The surface of apicomplexan histone acetyltransferase GCN5 that this nanobody covered was made of loops and adjoining helices, with acidic side chains lying beside prolines, tyrosines and aliphatic residues.

Target sequence: MHHHHHHSSGRENLYFQGHKEVQLKDQILGVLDYLEKQQSAWPFLKPVSLSEAPDYYDIIKEPTDILTMRRKARHGDYKTKEDFGIELKRMFDNCRLYNAPTTIYFKYANELQTLIWPKYEAI

Starting nanobody: DVQLVESGGGLVQAGGSLRLSCAASGFISSDDRMYWGRQAPGKGREWVSGIILYNDITAYASSVKGRFTISRDNAKNTLYLQMNNLKPEDTALYYCVKREFSPESLWYFGDAIKYWGQGTQVTVSS

Modelled complex:
């Protein structure tokens, strides 16, 4: 945002809002790129298969994963970094609800959230 | 090793109730999954209901939700399925299943299922 707005600046506000949305999208995609490259990220890369986990979608009411969040970011679905942050945290919370605390997947969720959160905060 | 023995099946009229039991011999980890499946004549196997052992969260196939209730008794190492308002389409051989934890694929139920009981027959007459 380069200037304080004028009351006749409707077109100018849309221009700056469009710029902020592109910047936010690129930052979110960068966070997802970093997260996707971690060795422990493989359980989170794509939606859980119903044929592989038939109980999953009855237990987890708001599923998400890295591929889904990437598609949403590309489509501009995250209007604020907080909208993205809620879904990012929910991905890890879903894992911790579905999997016992002693499992490696619960531990991966903790590890990845700790690793990624400073990068999310820097958006 | 774990052995699973189902009981409680039988012949019941539509609208009736049955309670299935699955007695497990051997160790069951809270990391593992237990569930009920069924196989009707001439059809493939169908997942019916499951329970997360570490927190007792339950899940149901849409065809049985609101009519069936899964539960367990840790002290008796036993899984239960309370079946109410039974319908002829519930006629099947019902299996208790234990899926072993797999560090590579916690999300998979497919060919990773390791232990099946012999099953107990439920027949619902119209």
């Amino acid at each position: 945002m380069h200037h304080h707005h004028h009351h006749s600046s409707g077109r100018e506000n849309l221009y700056f809002q469009g710029h902020k949305e592109v910047q936010l999208k690129d930052q979110i995609l960068g966070v997802l790129d970093y997260l996707e490259k971690q060795q422990s990220a493989w359980p989170f890369l794509k939606p859980v298969s119903l044929s592989e986990a038939p109980d999953y979608y009855d237990i987890i009411k708001e599923p998400t994963d890295i591929l889904t969040m990437r598609r949403k970011a590309r489509h501009g679905d995250y209007k604020t970094k907080e909208d993205f942050g809620i879904e990012l945290k929910r991905m890890f919370d879903n894992c911790r609800l579905y999997n016992a605390p002693t499992t490696i997947y619960f531990k991966y969720a903790n590890e990845l959230q700790t690793l990624i959160w400073p990068k999310y905060e820097a958006i | 090793d774990v052995q699973l023995v189902e009981s409680g099946g039988g012949l019941v009229q539509a609208g009736g109730s049955l309670r299935l039991s699955c007695a497990a011999s051997g160790f069951i980890s809270s990391d593992d999954r237990m569930y009920w499946g069924r196989q009707a004549p001439g059809k493939g196997r169908e997942w019916v209901s499951g329970i997360i052992l570490y927190n007792d969260i339950t899940a149901y196939a849409s065809s049985v939700k609101g009519r069936f209730t899964i539960s367990r008794d840790n002290a008796k190492n036993t899984l239960y399925l309370q079946m109410n308002n039974l319908k002829p389409e519930d006629t099947a051989l019902y299996y208790c299943v234990k899926r072993e934890f797999s560090p590579e694929s916690l999300w998979y139920f497919g060919d990773a299922i390791k232990y099946w009981g012999q099953g107990t027959q439920v027949t619902v007459s119209s």

All structures and binding effects described here were inferred by computation, not observed in experiments. Numbering runs sequentially along each chain and follows no antibody scheme. Each variant was made from, and compared with, the best nanobody so far, called the baseline.

Mutating glycine 110 to leucine in CDR3 was predicted to leave binding about the same. The glycine had only brushed target Glu52, and the leucine found no lasting partner, while binder Phe109 lost its packing against target Ala53 and Asp55. The added bulk apparently offered nothing, and the baseline stood.

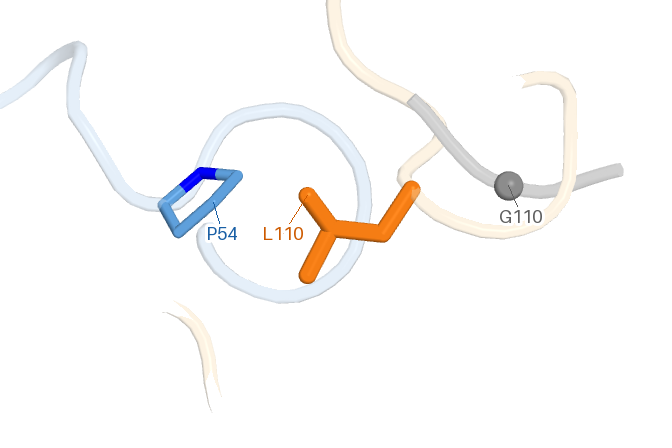
Glycine 110 (gray) to leucine (orange), with target Pro54 in blue. Throughout, dashed lines are the polar contacts of just the one model drawn; only those that persist from model to model count as bonds in the text.

Tyrosine 108 to arginine, also in CDR3, was strongly disfavored by the calculation. The variant had no reliable pose and was dropped. The tyrosine's faint contact with target Glu52 did not explain so large an effect.

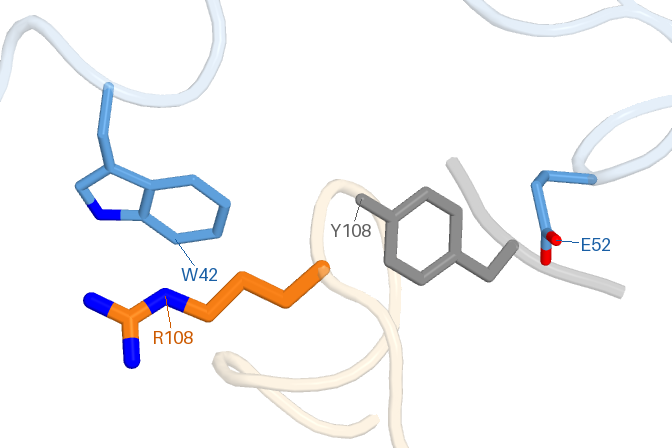
Tyrosine 108 to arginine, overlaid on the baseline pose beside target Trp42 and Glu52.

In CDR2, tyrosine 54 to isoleucine was predicted to impair binding severely. The tyrosine had hydrogen-bonded to the backbone of target Arg96 and lain against the Asn99, Ala100 and Pro101 loop. The variant could not be placed with confidence, perhaps because a branched side chain could not cover that loop as a flat ring did.

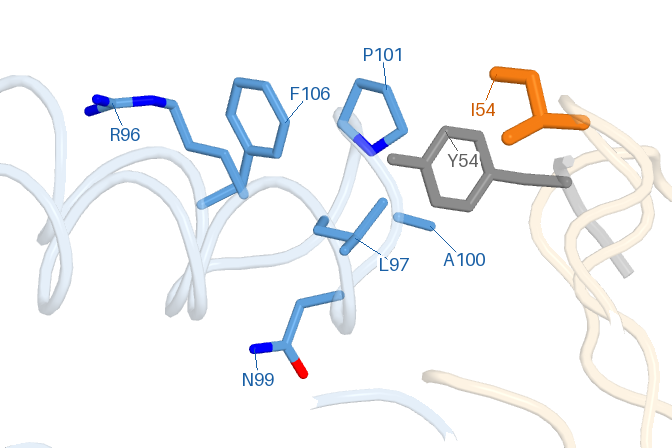
Tyrosine 54 to isoleucine, near target Arg96, Asn99, Ala100 and Pro101.

Alanine 59 to aspartate, in CDR2, was predicted to diminish binding greatly. The alanine's methyl group had nestled against target Asp55, Asp58 and Ile59. No dependable complex emerged with aspartate, which probably brought both crowding and charge repulsion to this acidic patch.

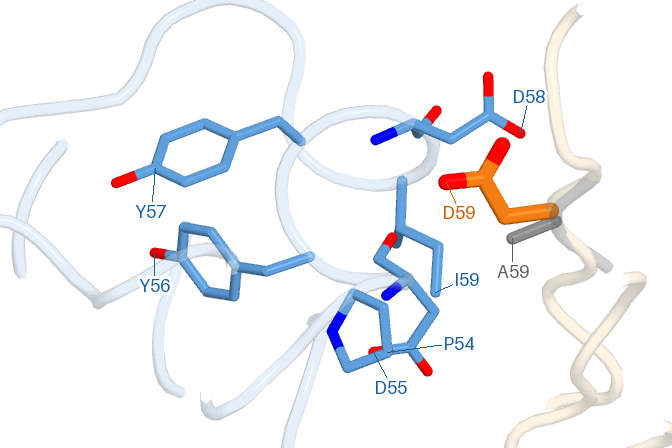
Alanine 59 to aspartate, overlaid on the baseline pose near target Asp55, Asp58 and Ile59.

The calculation heavily disfavored pairing isoleucine 57 to glutamate in CDR2 with phenylalanine 109 to leucine in CDR3. The isoleucine had rested on target Ile59 and Leu97, while the phenylalanine had covered target Glu52 through Asp55, with a backbone hydrogen bond to Glu52. The new pose was uncertain. Either a charge on a hydrophobic patch or the missing ring could have been responsible.

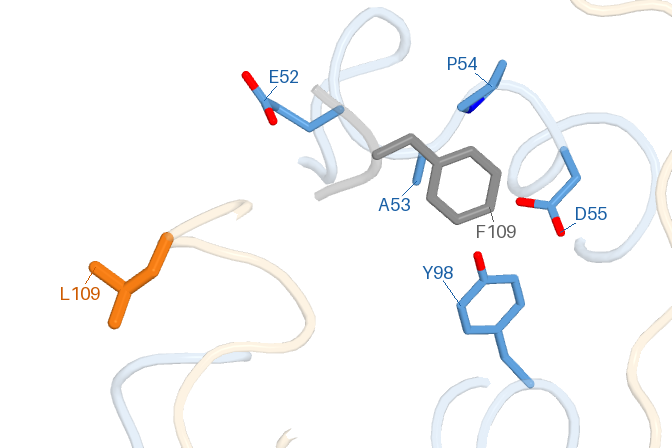
Phenylalanine 109 to leucine, overlaid on the baseline pose by target Glu52 through Asp55 and Tyr98.

Changing aspartate 31 to arginine in CDR1 was predicted to impair binding sharply. The aspartate had hydrogen-bonded to target Thr102 and leaned on Thr103. Arginine gave no trustworthy pose, suggesting that a long, positive side chain fitted poorly there. The starting nanobody remained the baseline.

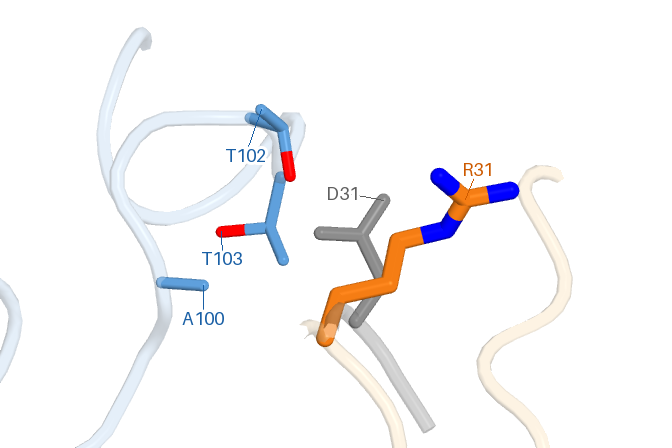
Aspartate 31 to arginine, with target Ala100, Thr102 and Thr103.

Isoleucine 57 to leucine was predicted to improve binding. Isoleucine had met both Ile59 and Leu97 of the target, whereas leucine packed only against Leu97. Its different branching may have suited this hydrophobic patch, though the contacts alone did not explain the gain. This variant became the baseline.

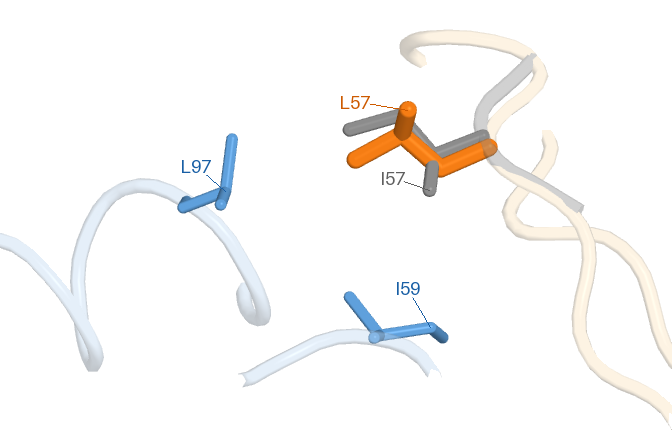
Isoleucine 57 to leucine, with target Ile59 and Leu97.

Two CDR3 mutations, arginine 99 to proline and glycine 110 to isoleucine, were together disfavored by the calculation. Proline lost the arginine's hydrogen bond to the backbone of target Glu52, and isoleucine merely grazed target Ser51 and Glu52. New packing, of binder Asp31 on target Ala100 and binder Tyr35 on target Asp55, did not compensate. The lost bond or a stiffer loop may have been the cost, and neither mutation was kept.

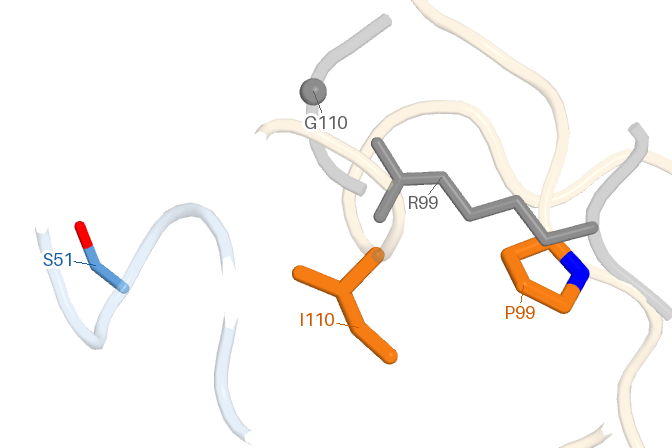
Arginine 99 to proline and glycine 110 to isoleucine, with target Ser51.

Tyrosine 54 to threonine was predicted to diminish binding steeply. In this baseline, the tyrosine hydrogen-bonded to the target backbone at Arg96, Leu97 and Asn99 and covered Asn99 through Pro101. Threonine, which yielded no reliable complex, also carried a hydroxyl but was probably too short to reach these partners.

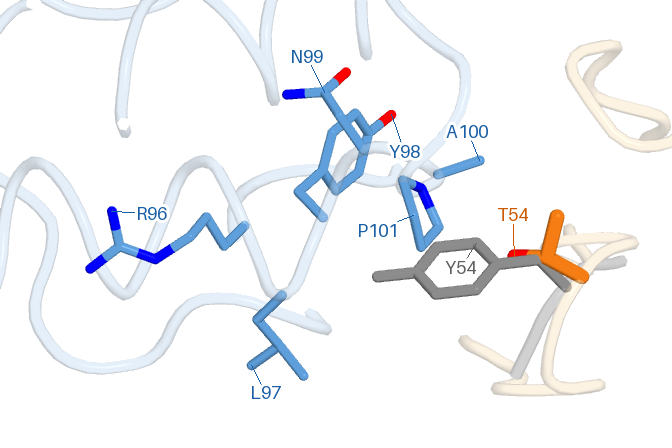
Tyrosine 54 to threonine, with target Arg96 through Pro101.

The calculation strongly disfavored tyrosine 54 to aspartate. Again the pose was unresolved. Aspartate removed the ring from the target loop and would presumably have put a negative charge near backbone carbonyls, to which it could not donate a hydrogen bond.

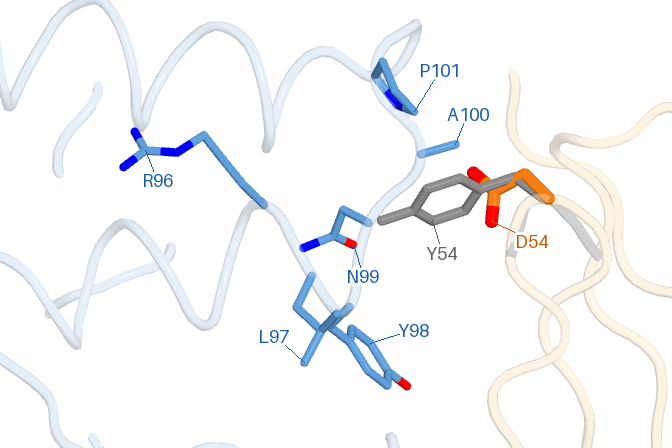
Tyrosine 54 to aspartate, overlaid on the baseline pose by target Arg96 through Pro101.

Aspartate 31 to alanine was predicted to boost binding. The hydrogen bond to target Thr102 gave way to light contact with Ala100, Thr102 and Thr103. That bond may not have repaid the cost of stripping water from a carboxylate. The alanine was carried forward.

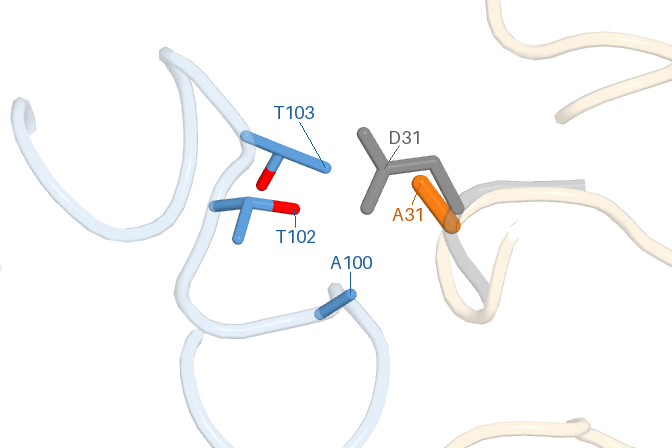
Aspartate 31 to alanine, with target Ala100, Thr102 and Thr103.

Tyrosine 54 to phenylalanine, combined with proline 103 to asparagine in CDR3, was favored by the calculation. Phenylalanine gave up the tyrosine's hydrogen bonds but still covered target Asn99 through Pro101, and it packed against Tyr98 in place of Leu97. Binder position 103 exchanged a backbone hydrogen bond to target Tyr105 for packing on Ile104, and contact with target Val48 passed from binder Trp107 to Tyr108. The ring thus seemed to matter more than its hydroxyl, although neither mutation could be credited alone. Both entered the baseline.

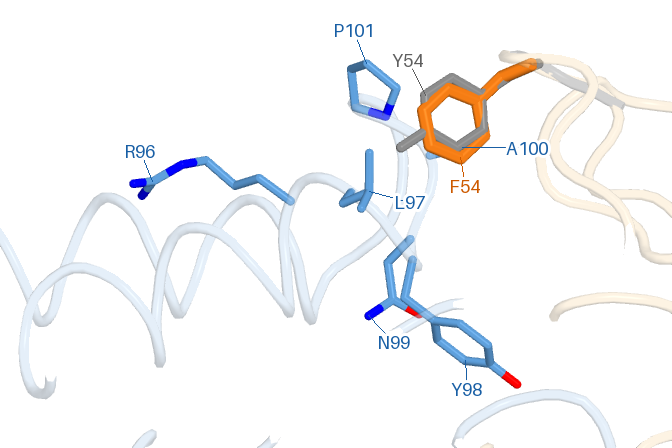
Tyrosine 54 to phenylalanine, with target Arg96 through Pro101.

Together, alanine 31 to aspartate and leucine 57 to alanine were predicted to impair binding greatly. Aspartate regained its hydrogen bond to target Thr102 and packed against Thr103, while the shortened residue 57 left target Leu97 and only skimmed Ile59. Both the restored charge and the lost hydrophobic contact may have contributed, and the pair was discarded.

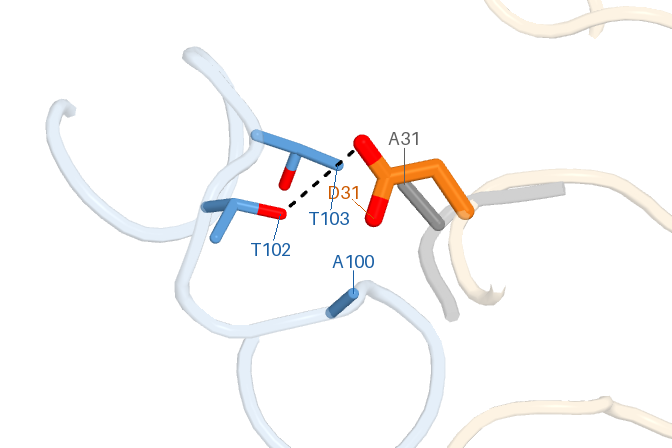
Alanine 31 to aspartate, with target Ala100, Thr102 and Thr103.

Leucine 57 to valine with phenylalanine 109 to glycine was heavily disfavored by the calculation. Valine scarcely reached target Ile59 and Leu97. The phenylalanine had lain against target Trp42 in this baseline, whereas glycine just brushed Glu52. Binder Trp47 shifted from target Pro54 to Asp58, binder Ala59 lost target Asp55, and binder Tyr60 lost its backbone hydrogen bond to target Asp58. Shrinking both side chains seemed to unsettle the wider interface.

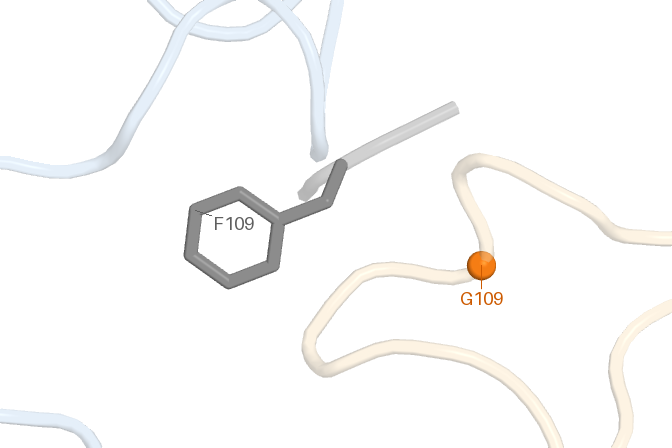
Phenylalanine 109 to glycine, with no target residue near enough to draw.

Serine 105 to phenylalanine, in CDR3, made essentially no difference to predicted binding. The serine had been in marginal contact with target Tyr105, and the ring made no steady contact at all, so the baseline was retained.

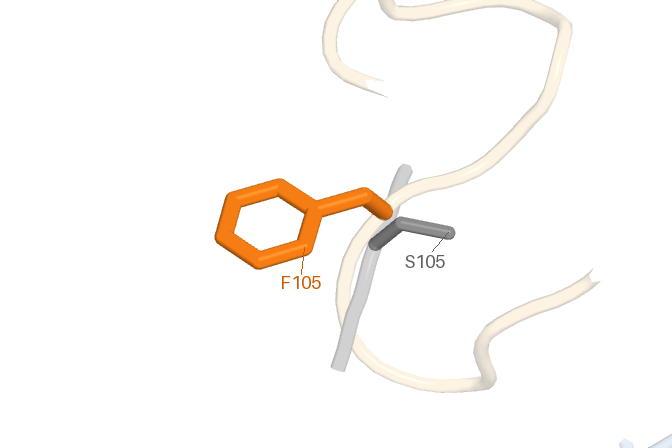
Serine 105 to phenylalanine, with no target residue within drawing range.

Serine 30 to aspartate in CDR1 and isoleucine 52 to leucine in CDR2 were jointly predicted to improve binding. Residue 30 still only grazed target Ala100, and residue 52 still sat against target Ile59 and Tyr98. These unchanged contacts did not reveal which mutation helped or why. Both were carried forward.

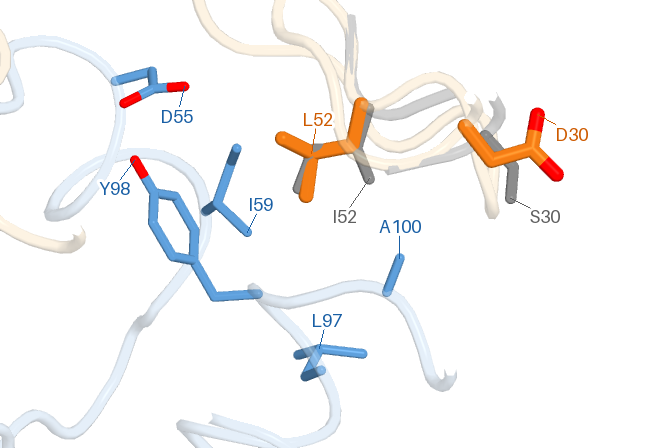
Serine 30 to aspartate and isoleucine 52 to leucine, near target Ile59, Tyr98 and Ala100.

Alanine 31 to aspartate plus phenylalanine 109 to tyrosine was predicted to diminish binding severely. Aspartate again hydrogen-bonded to target Thr102. The phenylalanine had by now settled against target Glu52 and Ala53, and tyrosine kept only Glu52. Either added polar group might have been costly to bury, and neither was adopted.

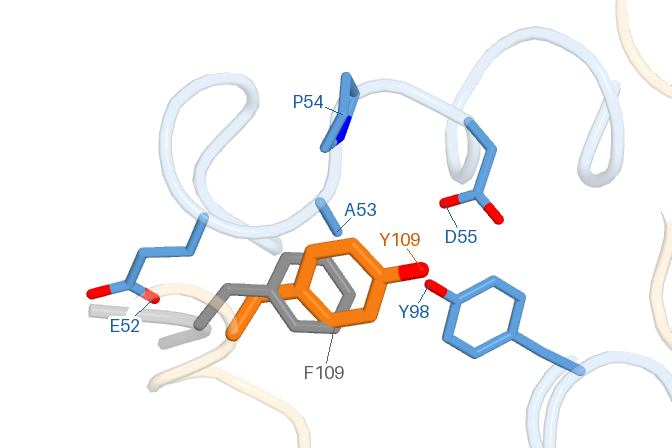
Phenylalanine 109 to tyrosine, with target Glu52 through Asp55 and Tyr98.

The calculation was indifferent to leucine 106 to glutamate combined with tyrosine 108 to threonine, both in CDR3. Residue 106 traded its backbone hydrogen bond to target Tyr105 for a glancing contact with Trp42, and residue 108 lost its slight touch on target Glu52. Those contacts appeared dispensable in this pairing, and the baseline stayed.

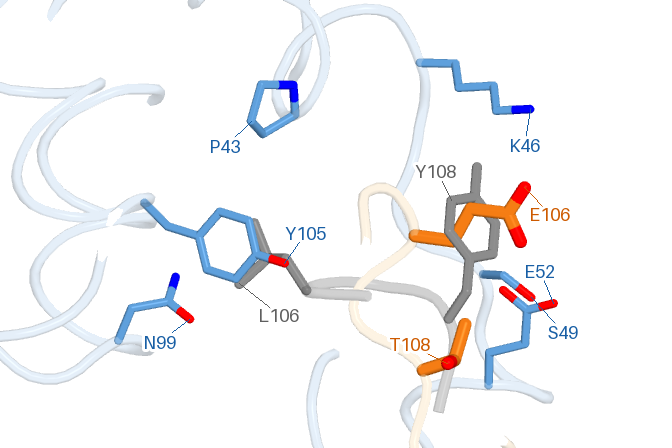
Leucine 106 to glutamate and tyrosine 108 to threonine, near target Pro43, Lys46, Glu52 and Tyr105.

The best design overall carried Asp30, Ala31, Leu52, Phe54, Leu57 and Asn103. It was predicted to bind far better than the starting nanobody, with a confidently modelled interface.

Final nanobody: DVQLVESGGGLVQAGGSLRLSCAASGFISDADRMYWGRQAPGKGREWVSGILLFNDLTAYASSVKGRFTISRDNAKNTLYLQMNNLKPEDTALYYCVKREFSNESLWYFGDAIKYWGQGTQVTVSS

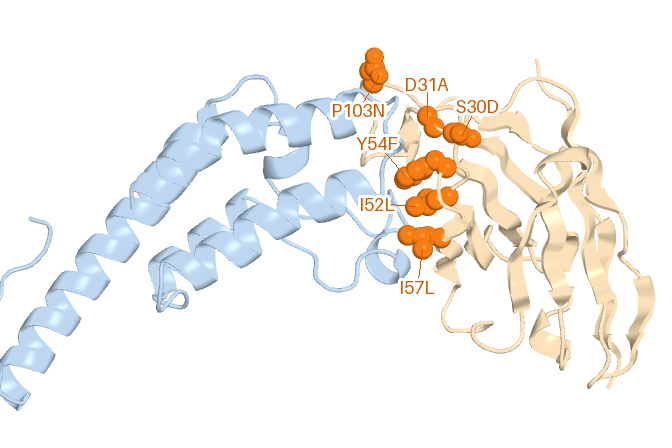
The final complex, with the target pale blue, the binder pale orange and the mutated side chains as orange spheres.

The predictions favored a binder with well-fitted hydrophobic side chains in CDR2. That meant an aromatic ring at position 54 over target Tyr98 through Pro101, leucine at 57 against target Leu97, an aliphatic residue at 52 against target Ile59 and Tyr98, and a small, uncharged one at 59 beside target Asp55 and Asp58. In CDR1, alanine at 31 was preferred to either charged residue tried. Binder Phe109 appeared worth keeping, though it was only ever replaced alongside another mutation. Untested supporting contacts included binder Arg33 with target Tyr98, binder Trp47 with target Pro54 and Asp55, binder Phe101 with target Thr103 and Tyr105, and a salt bridge from binder Lys65 to target Asp58. The calculations argued against nonaromatic residues at binder position 54, aspartate at 59, arginine at 31 or 108 and, less certainly, a shorter or charged side chain at 57.